The target is an ABM domain-containing protein from a Solirubrobacterales bacterium.

Target sequence: MAVGLRIKFEGGTQEQYDALHSHMGVDQNPPQGLIFHSAGPIEGGWGVIDFWQSREAFDRFVQSRLQPALQELGDRTMQTPPDVREFPVHNITKP

Starting nanobody, numbered sequentially along the chain: QVQLVESGGGSVQAGGSLRLSCAASGYTSSISSMAWFRQAPGKGDERVAVINTLFGITNYADSVKGRFTISQDNAKNTVYLQMNSLKPEDTALYYCASKLMTSPDDTYKNWGQGTQVTVSS

Structure prediction before any mutation:
Amino acid sequence: MAVGLRIKFEGGTQEQYDALHSHMGVDQNPPQGLIFHSAGPIEGGWGVIDFWQSREAFDRFVQSRLQPALQELGDRTMQTPPDVREFPVHNITKP
Amino acid sequence: QVQLVESGGGSVQAGGSLRLSCAASGYTSSISSMAWFRQAPGKGDERVAVINTLFGITNYADSVKGRFTISQDNAKNTVYLQMNSLKPEDTALYYCASKLMTSPDDTYKNWGQGTQVTVSS
Repeated sequence: MAVGLRIKFEGGTQEQYDALHSHMGVDQNPPQGLIFHSAGPIEGGWGVIDFWQSREAFDRFVQSRLQPALQELGDRTMQTPPDVREFPVHNITKP
Repeated sequence: QVQLVESGGGSVQAGGSLRLSCAASGYTSSISSMAWFRQAPGKGDERVAVINTLFGITNYADSVKGRFTISQDNAKNTVYLQMNSLKPEDTALYYCASKLMTSPDDTYKNWGQGTQVTVSS
């Protein structure tokens, strides 16, 4: 049901990520079905670790908000195809 | 359990165009990326175009940039390679490959059989 996503943008930068994140207005209008979003620098690029209530919720966000934002921003955001890995969420512990 | 089938190859004169198709079947929801490779006689494989099928982000080899366009039709589980301004050096066996989101590593797991493209001068 719930899924975790590990996303790596090879060569991705904070500026590229900030442009994309800000354009989508995620902080002001969080996507339906998002459990937790995190992003930061990793070796060789930029990393995202997400948790979603379902794969379908992630797919809806990608189609309705992420893809249009990537098209509008063009060269101002991520330029290389990311590596995307999913895993089923067995457990979430919150403080 | 993903199967890939290419089509659209053939013979064309230099300067011409072709459109290749790669139709995916099976557990296609696990696909995260599709790529077109080519192999010319006596040469190694070259990855000419890649698309992340989730995000729509693409990348091209320098040898084809500006001439080839990779695109997708998610409703048909199909990826296309539009090849314009073809040159004799584009002559090769073209085949597609996919990466899976559920894979433990970052390698291409499924490969098509290929479709021949021949460009005559």

All structures were modelled, and every effect on binding is a computed judgment of a predicted interface rather than a measurement.

The first design made the edit I57E in the nanobody's CDR2, where isoleucine had rested against the target's L70, T80, P81 and P82. Predicted affinity fell sharply. No reliable pose emerged, probably because a carboxylate was costly to bury against this largely nonpolar patch.

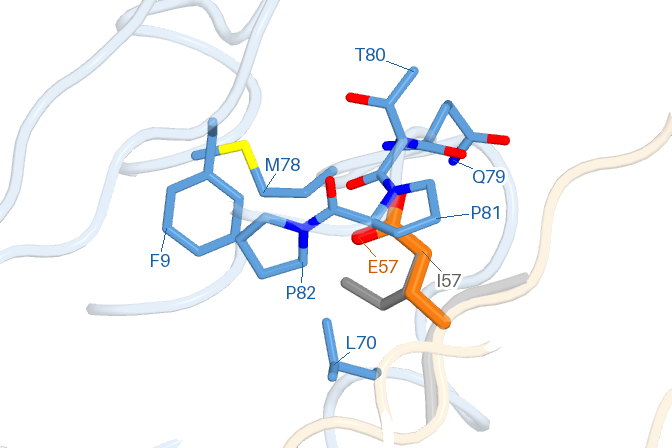
I57E laid onto the parent's pose near L70 and T80 to P82, with the old side chain gray, the new one orange and target residues blue. Each close-up shows one of several predicted models, with close polar atoms joined by dashes; the text goes by what most predictions agree on, which may be fewer bonds.

In CDR3, M101W replaced a methionine that lay against the target's R55 and E86 and shared a backbone-to-backbone hydrogen bond with E86. This design ranked far worse than the parent and could not be placed with confidence. A broad, rigid indole may not have fitted where the flexible methionine had.

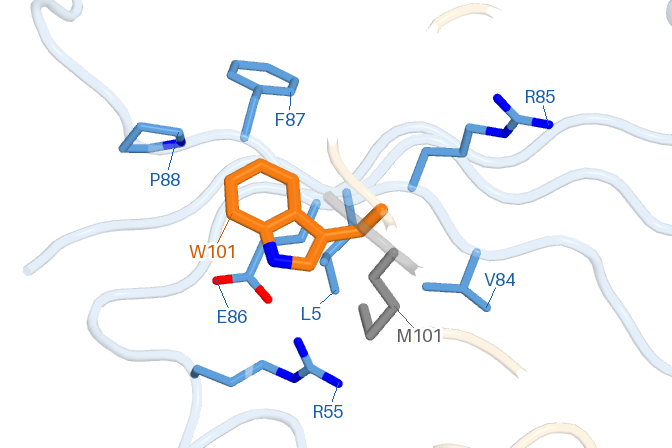
M101W with the target's R55, V84, R85 and E86.

I57K put a positive charge in place of the isoleucine touching the target's L70 and T80 to P82. Computed binding dropped steeply, again without a dependable pose. Since both charges fared badly, the likely difficulty was burying a charge of either sign.

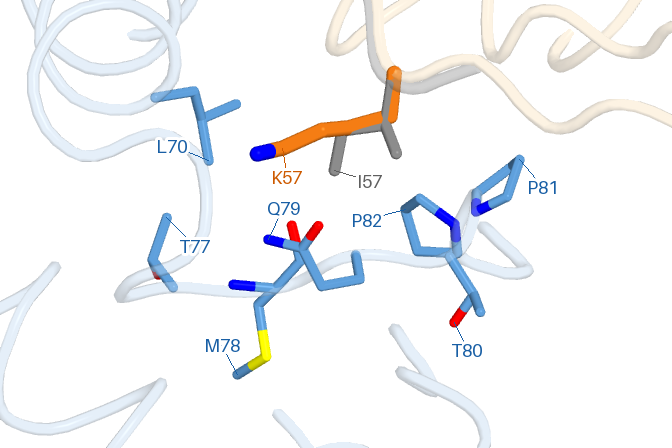
I57K laid onto the parent's pose near the target's L70 and T77 to P82.

N52S shortened a CDR2 asparagine that touched the target's P81 and P82 and hydrogen-bonded to the P82 backbone. Predicted affinity rose, and this design became the parent. Serine kept only the P81 contact, while the binder's I57 traded P82 for Q79 and its D106 came against the target's D83. A smaller residue may have let the loop settle more comfortably, outweighing the lost hydrogen bond.

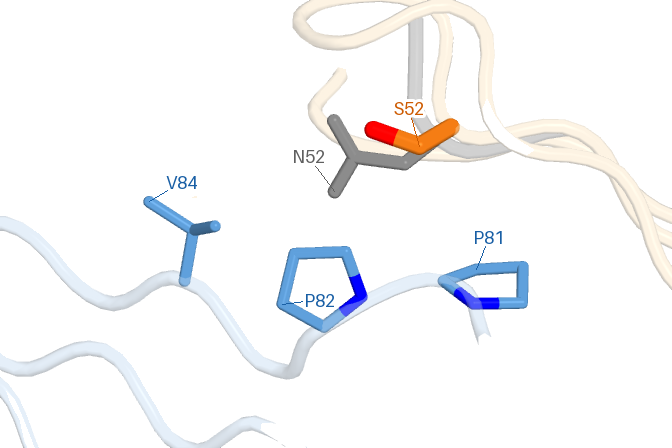
N52S with the target's P81, P82 and V84.

M101F changed the methionine that now met the target's R55, V84 and E86. The edit was computed to be strongly unfavorable. Phenylalanine kept R55, V84 and the backbone hydrogen bond but no longer packed against E86, and the binder's L54 shifted from V84 toward F58 and V62. Taken with tryptophan, this suggested a site poorly shaped for aromatic rings.

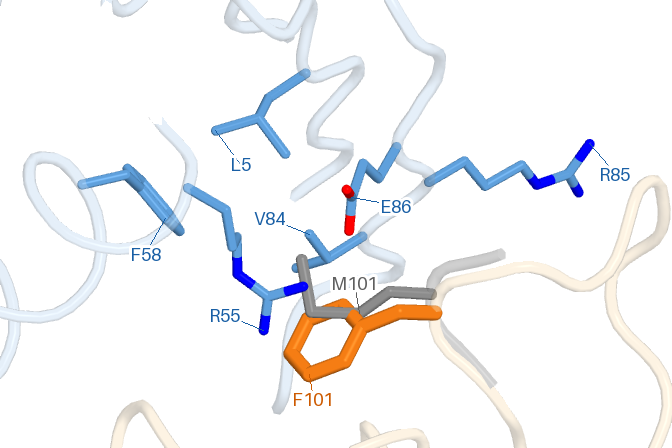
M101F with the target's R55, F58, V84 and E86.

F55V trimmed a CDR2 phenylalanine nestled among the target's F9, V62, L66, L70 and P82. The design was expected to be a weaker binder. Valine retained L66, L70 and P82 but did not reach F9 or V62, and the binder's L54 lost its backbone hydrogen bond to Q67. The shorter side chain probably left this hydrophobic pocket underfilled.

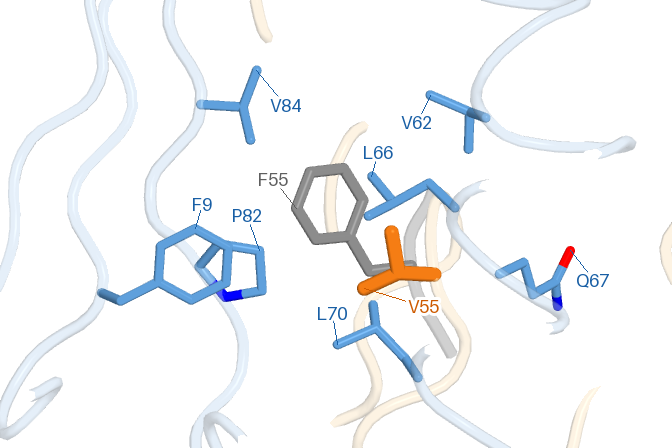
F55V with the target's F9, V62, L66, L70 and P82.

S52G removed the binder's small side chain resting on the target's P81. Computed binding went down a long way. Glycine only grazed P81, and the binder's N59 lost its hold on that proline too. Serine probably supplied both some packing and a restraint on the loop's flexibility.

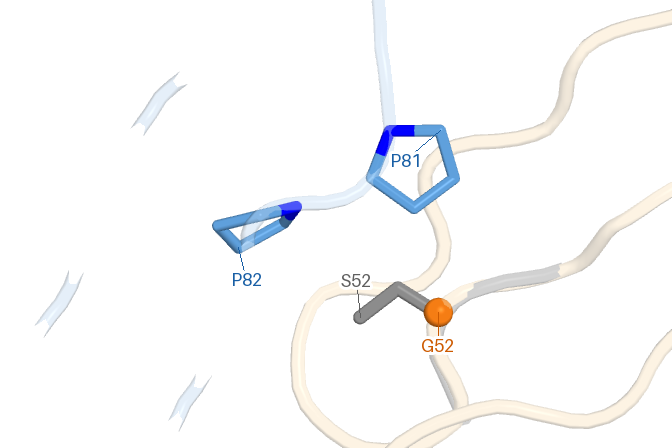
S52G with the target's P81 and P82.

I57H brought an imidazole to the binder position that contacted the target's L70, Q79, T80 and P81. It ranked worse than the parent. Yet histidine kept all of these, added P82 and hydrogen-bonded to the M78 backbone, while the binder's F55 gained V84. The extra contacts apparently did not repay the cost of burying a polar ring.

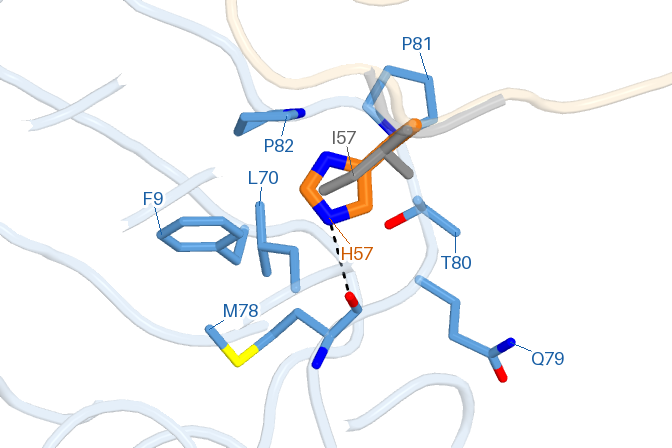
I57H with the target's L70 and M78 to P82.

I57L swapped the same isoleucine, lying against the target's L70 and Q79 to P81, for its isomer. This design was expected to be a stronger binder and became the parent, carrying N52S+I57L. Leucine had the same partners. Elsewhere, the binder's F55 gained V84, while its V50 lost P81 and its L54 lost V84. The contacts did not explain the gain, though leucine's branching may have suited the surface better while keeping it nonpolar.

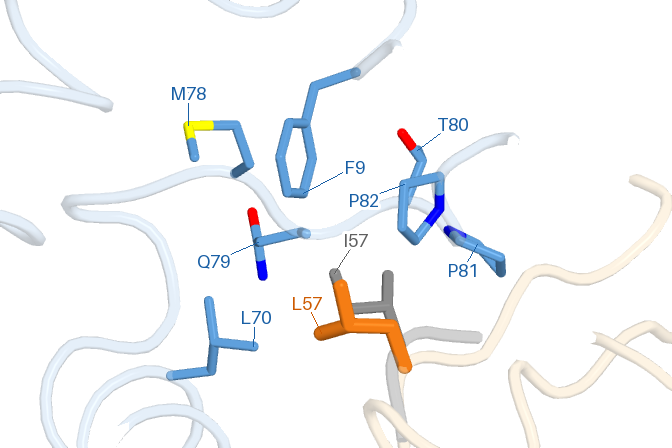
I57L with the target's L70, Q79, T80 and P81.

S52K placed a long, charged side chain where the binder's serine met the target's P81. Predicted affinity fell greatly, and no trustworthy pose was found. There was probably too little room beside the proline to accommodate lysine or keep its charge in water.

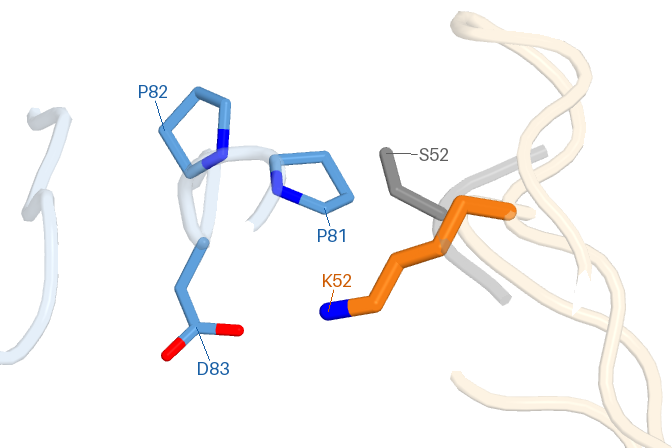
S52K with the target's P81, P82 and D83.

F55H exchanged one ring for another at the binder position that, in this parent, touched the target's I7, F9, L66, L70, P82 and V84. The edit was computed to be unfavorable. Histidine held L66, L70 and P82 and picked up V62, but lost I7, F9 and V84. Like valine, it missed F9, suggesting that the pocket needed a large nonpolar group.

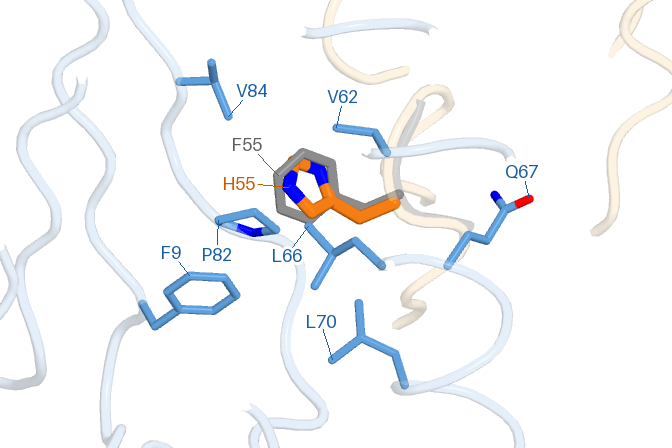
F55H with the target's F9, V62, L66, L70, P82 and V84.

S52M substituted a long, uncharged residue for the binder's serine on the target's P81. The design ranked far worse. Methionine reached P82 and V84 as well as P81, so a shortage of contacts was not the explanation. With serine also ahead of asparagine and lysine, the likeliest reading was that larger residues crowded this spot.

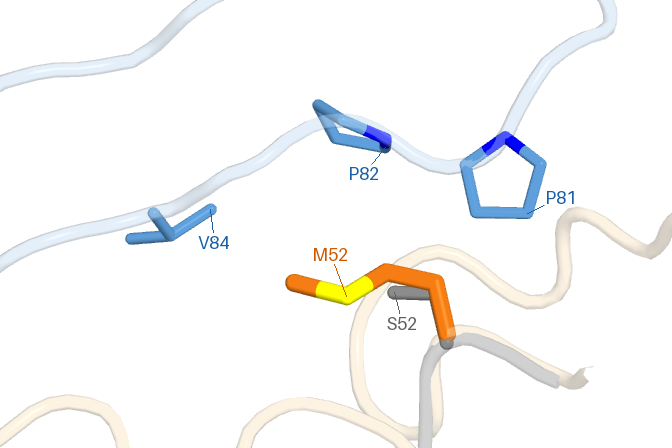
S52M with the target's P81, P82 and V84.

In CDR1, S32D changed a serine that only brushed the target's V84. Computed binding went up, and the edit joined N52S+I57L in the parent. Aspartate packed against V84 and hydrogen-bonded to its backbone, while the binder's D106 ceased to pack against the target's D83. The new bond to the strand probably outweighed any repulsion between D32 and the nearby D83.

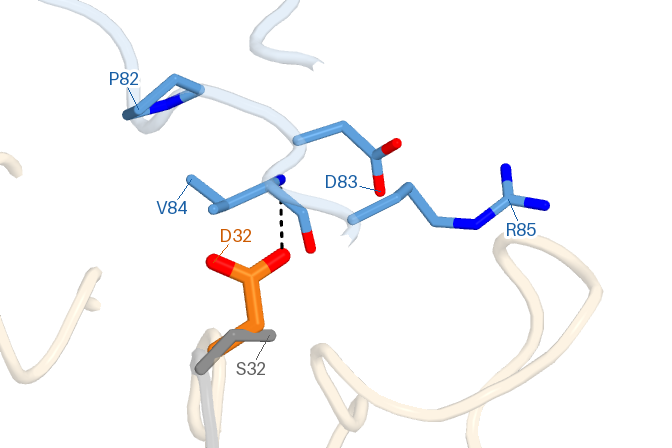
S32D with the target's D83, V84 and R85.

T58A shrank a CDR2 threonine that had only glancing contact with the target's Q79, T80 and P81. Predicted affinity was essentially unchanged, and the parent was kept. Alanine still skimmed Q79 and P81, so threonine's hydroxyl and methyl groups had probably contributed little.

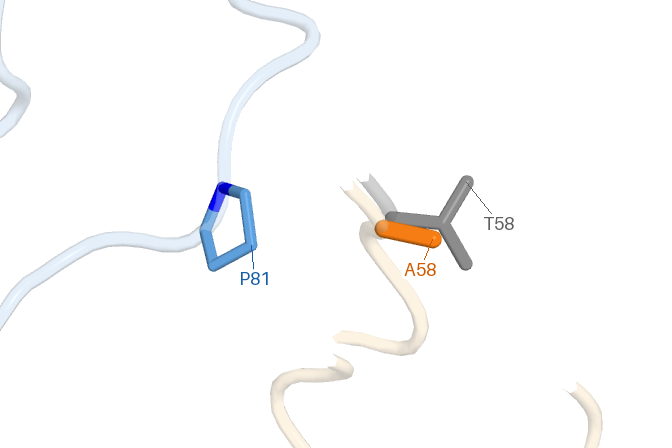
T58A with the target's P81.

T58H enlarged that same binder threonine at the fringe of the target's Q79 to P81. It ranked about level with the parent, which again stayed. Histidine made only faint contact with Q79 and P81. Tolerance of both smaller and larger residues suggested that this side chain lay mostly outside the interface.

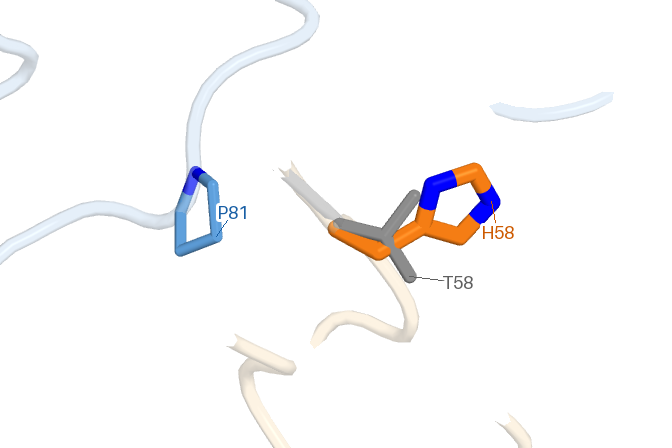
T58H with the target's P81.

L57Q introduced an amide in place of the binder's leucine against the target's L70, Q79, T80 and P81. The design was expected to be a weaker binder. Glutamine preserved those contacts and added a hydrogen bond to the M78 backbone. As with histidine, that bond apparently could not make up for placing a polar group on this patch.

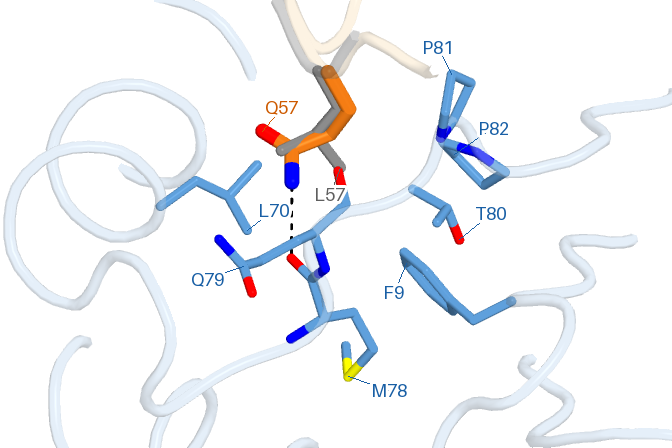
L57Q with the target's L70 and M78 to P81.

The best design overall carried S32D+N52S+I57L. It ranked far better than the starting nanobody, and its interface was predicted with confidence.

Final sequence: QVQLVESGGGSVQAGGSLRLSCAASGYTSSIDSMAWFRQAPGKGDERVAVISTLFGLTNYADSVKGRFTISQDNAKNTVYLQMNSLKPEDTALYYCASKLMTSPDDTYKNWGQGTQVTVSS

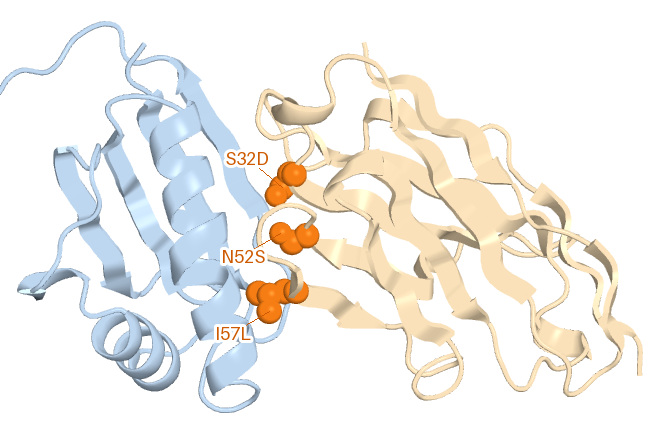
The final complex, with the target pale blue, the binder pale orange and the side chains that differ from the start shown as orange spheres.

On this target, the predictions favored a hydrophobic CDR2 flanked by hydrogen bonds to a strand. Binder position 55 did best with a large nonpolar ring, phenylalanine, in the pocket formed by the target's F9, F58, L66, L70, P82 and V84. Position 57 needed an aliphatic side chain, preferably leucine, against L70 and Q79 to P81. Position 52 called for serine beside P81, small but still able to pack. Along the target's V84 to E86 strand, the predictions preferred aspartate at binder position 32 and flexible methionine at 101, both hydrogen-bonded to the backbone. Position 58 tolerated both substitutions tried.

Other binder residues supported the final model but were never varied. L54 lay against the target's helix at F58, V62 and Q63 and hydrogen-bonded to Q67, K99 formed a salt bridge with D83, and the backbones of S29 and P104 bonded to R55 and R85, respectively. N59 rested on P81 and T102 on E86.

The predictions argued against charged or polar residues at binder position 57, smaller or more polar ones at 55, glycine or long side chains at 52, and aromatic rings at 101. Added contacts or hydrogen bonds did not rescue a side chain whose size or polarity seemed ill suited to its site.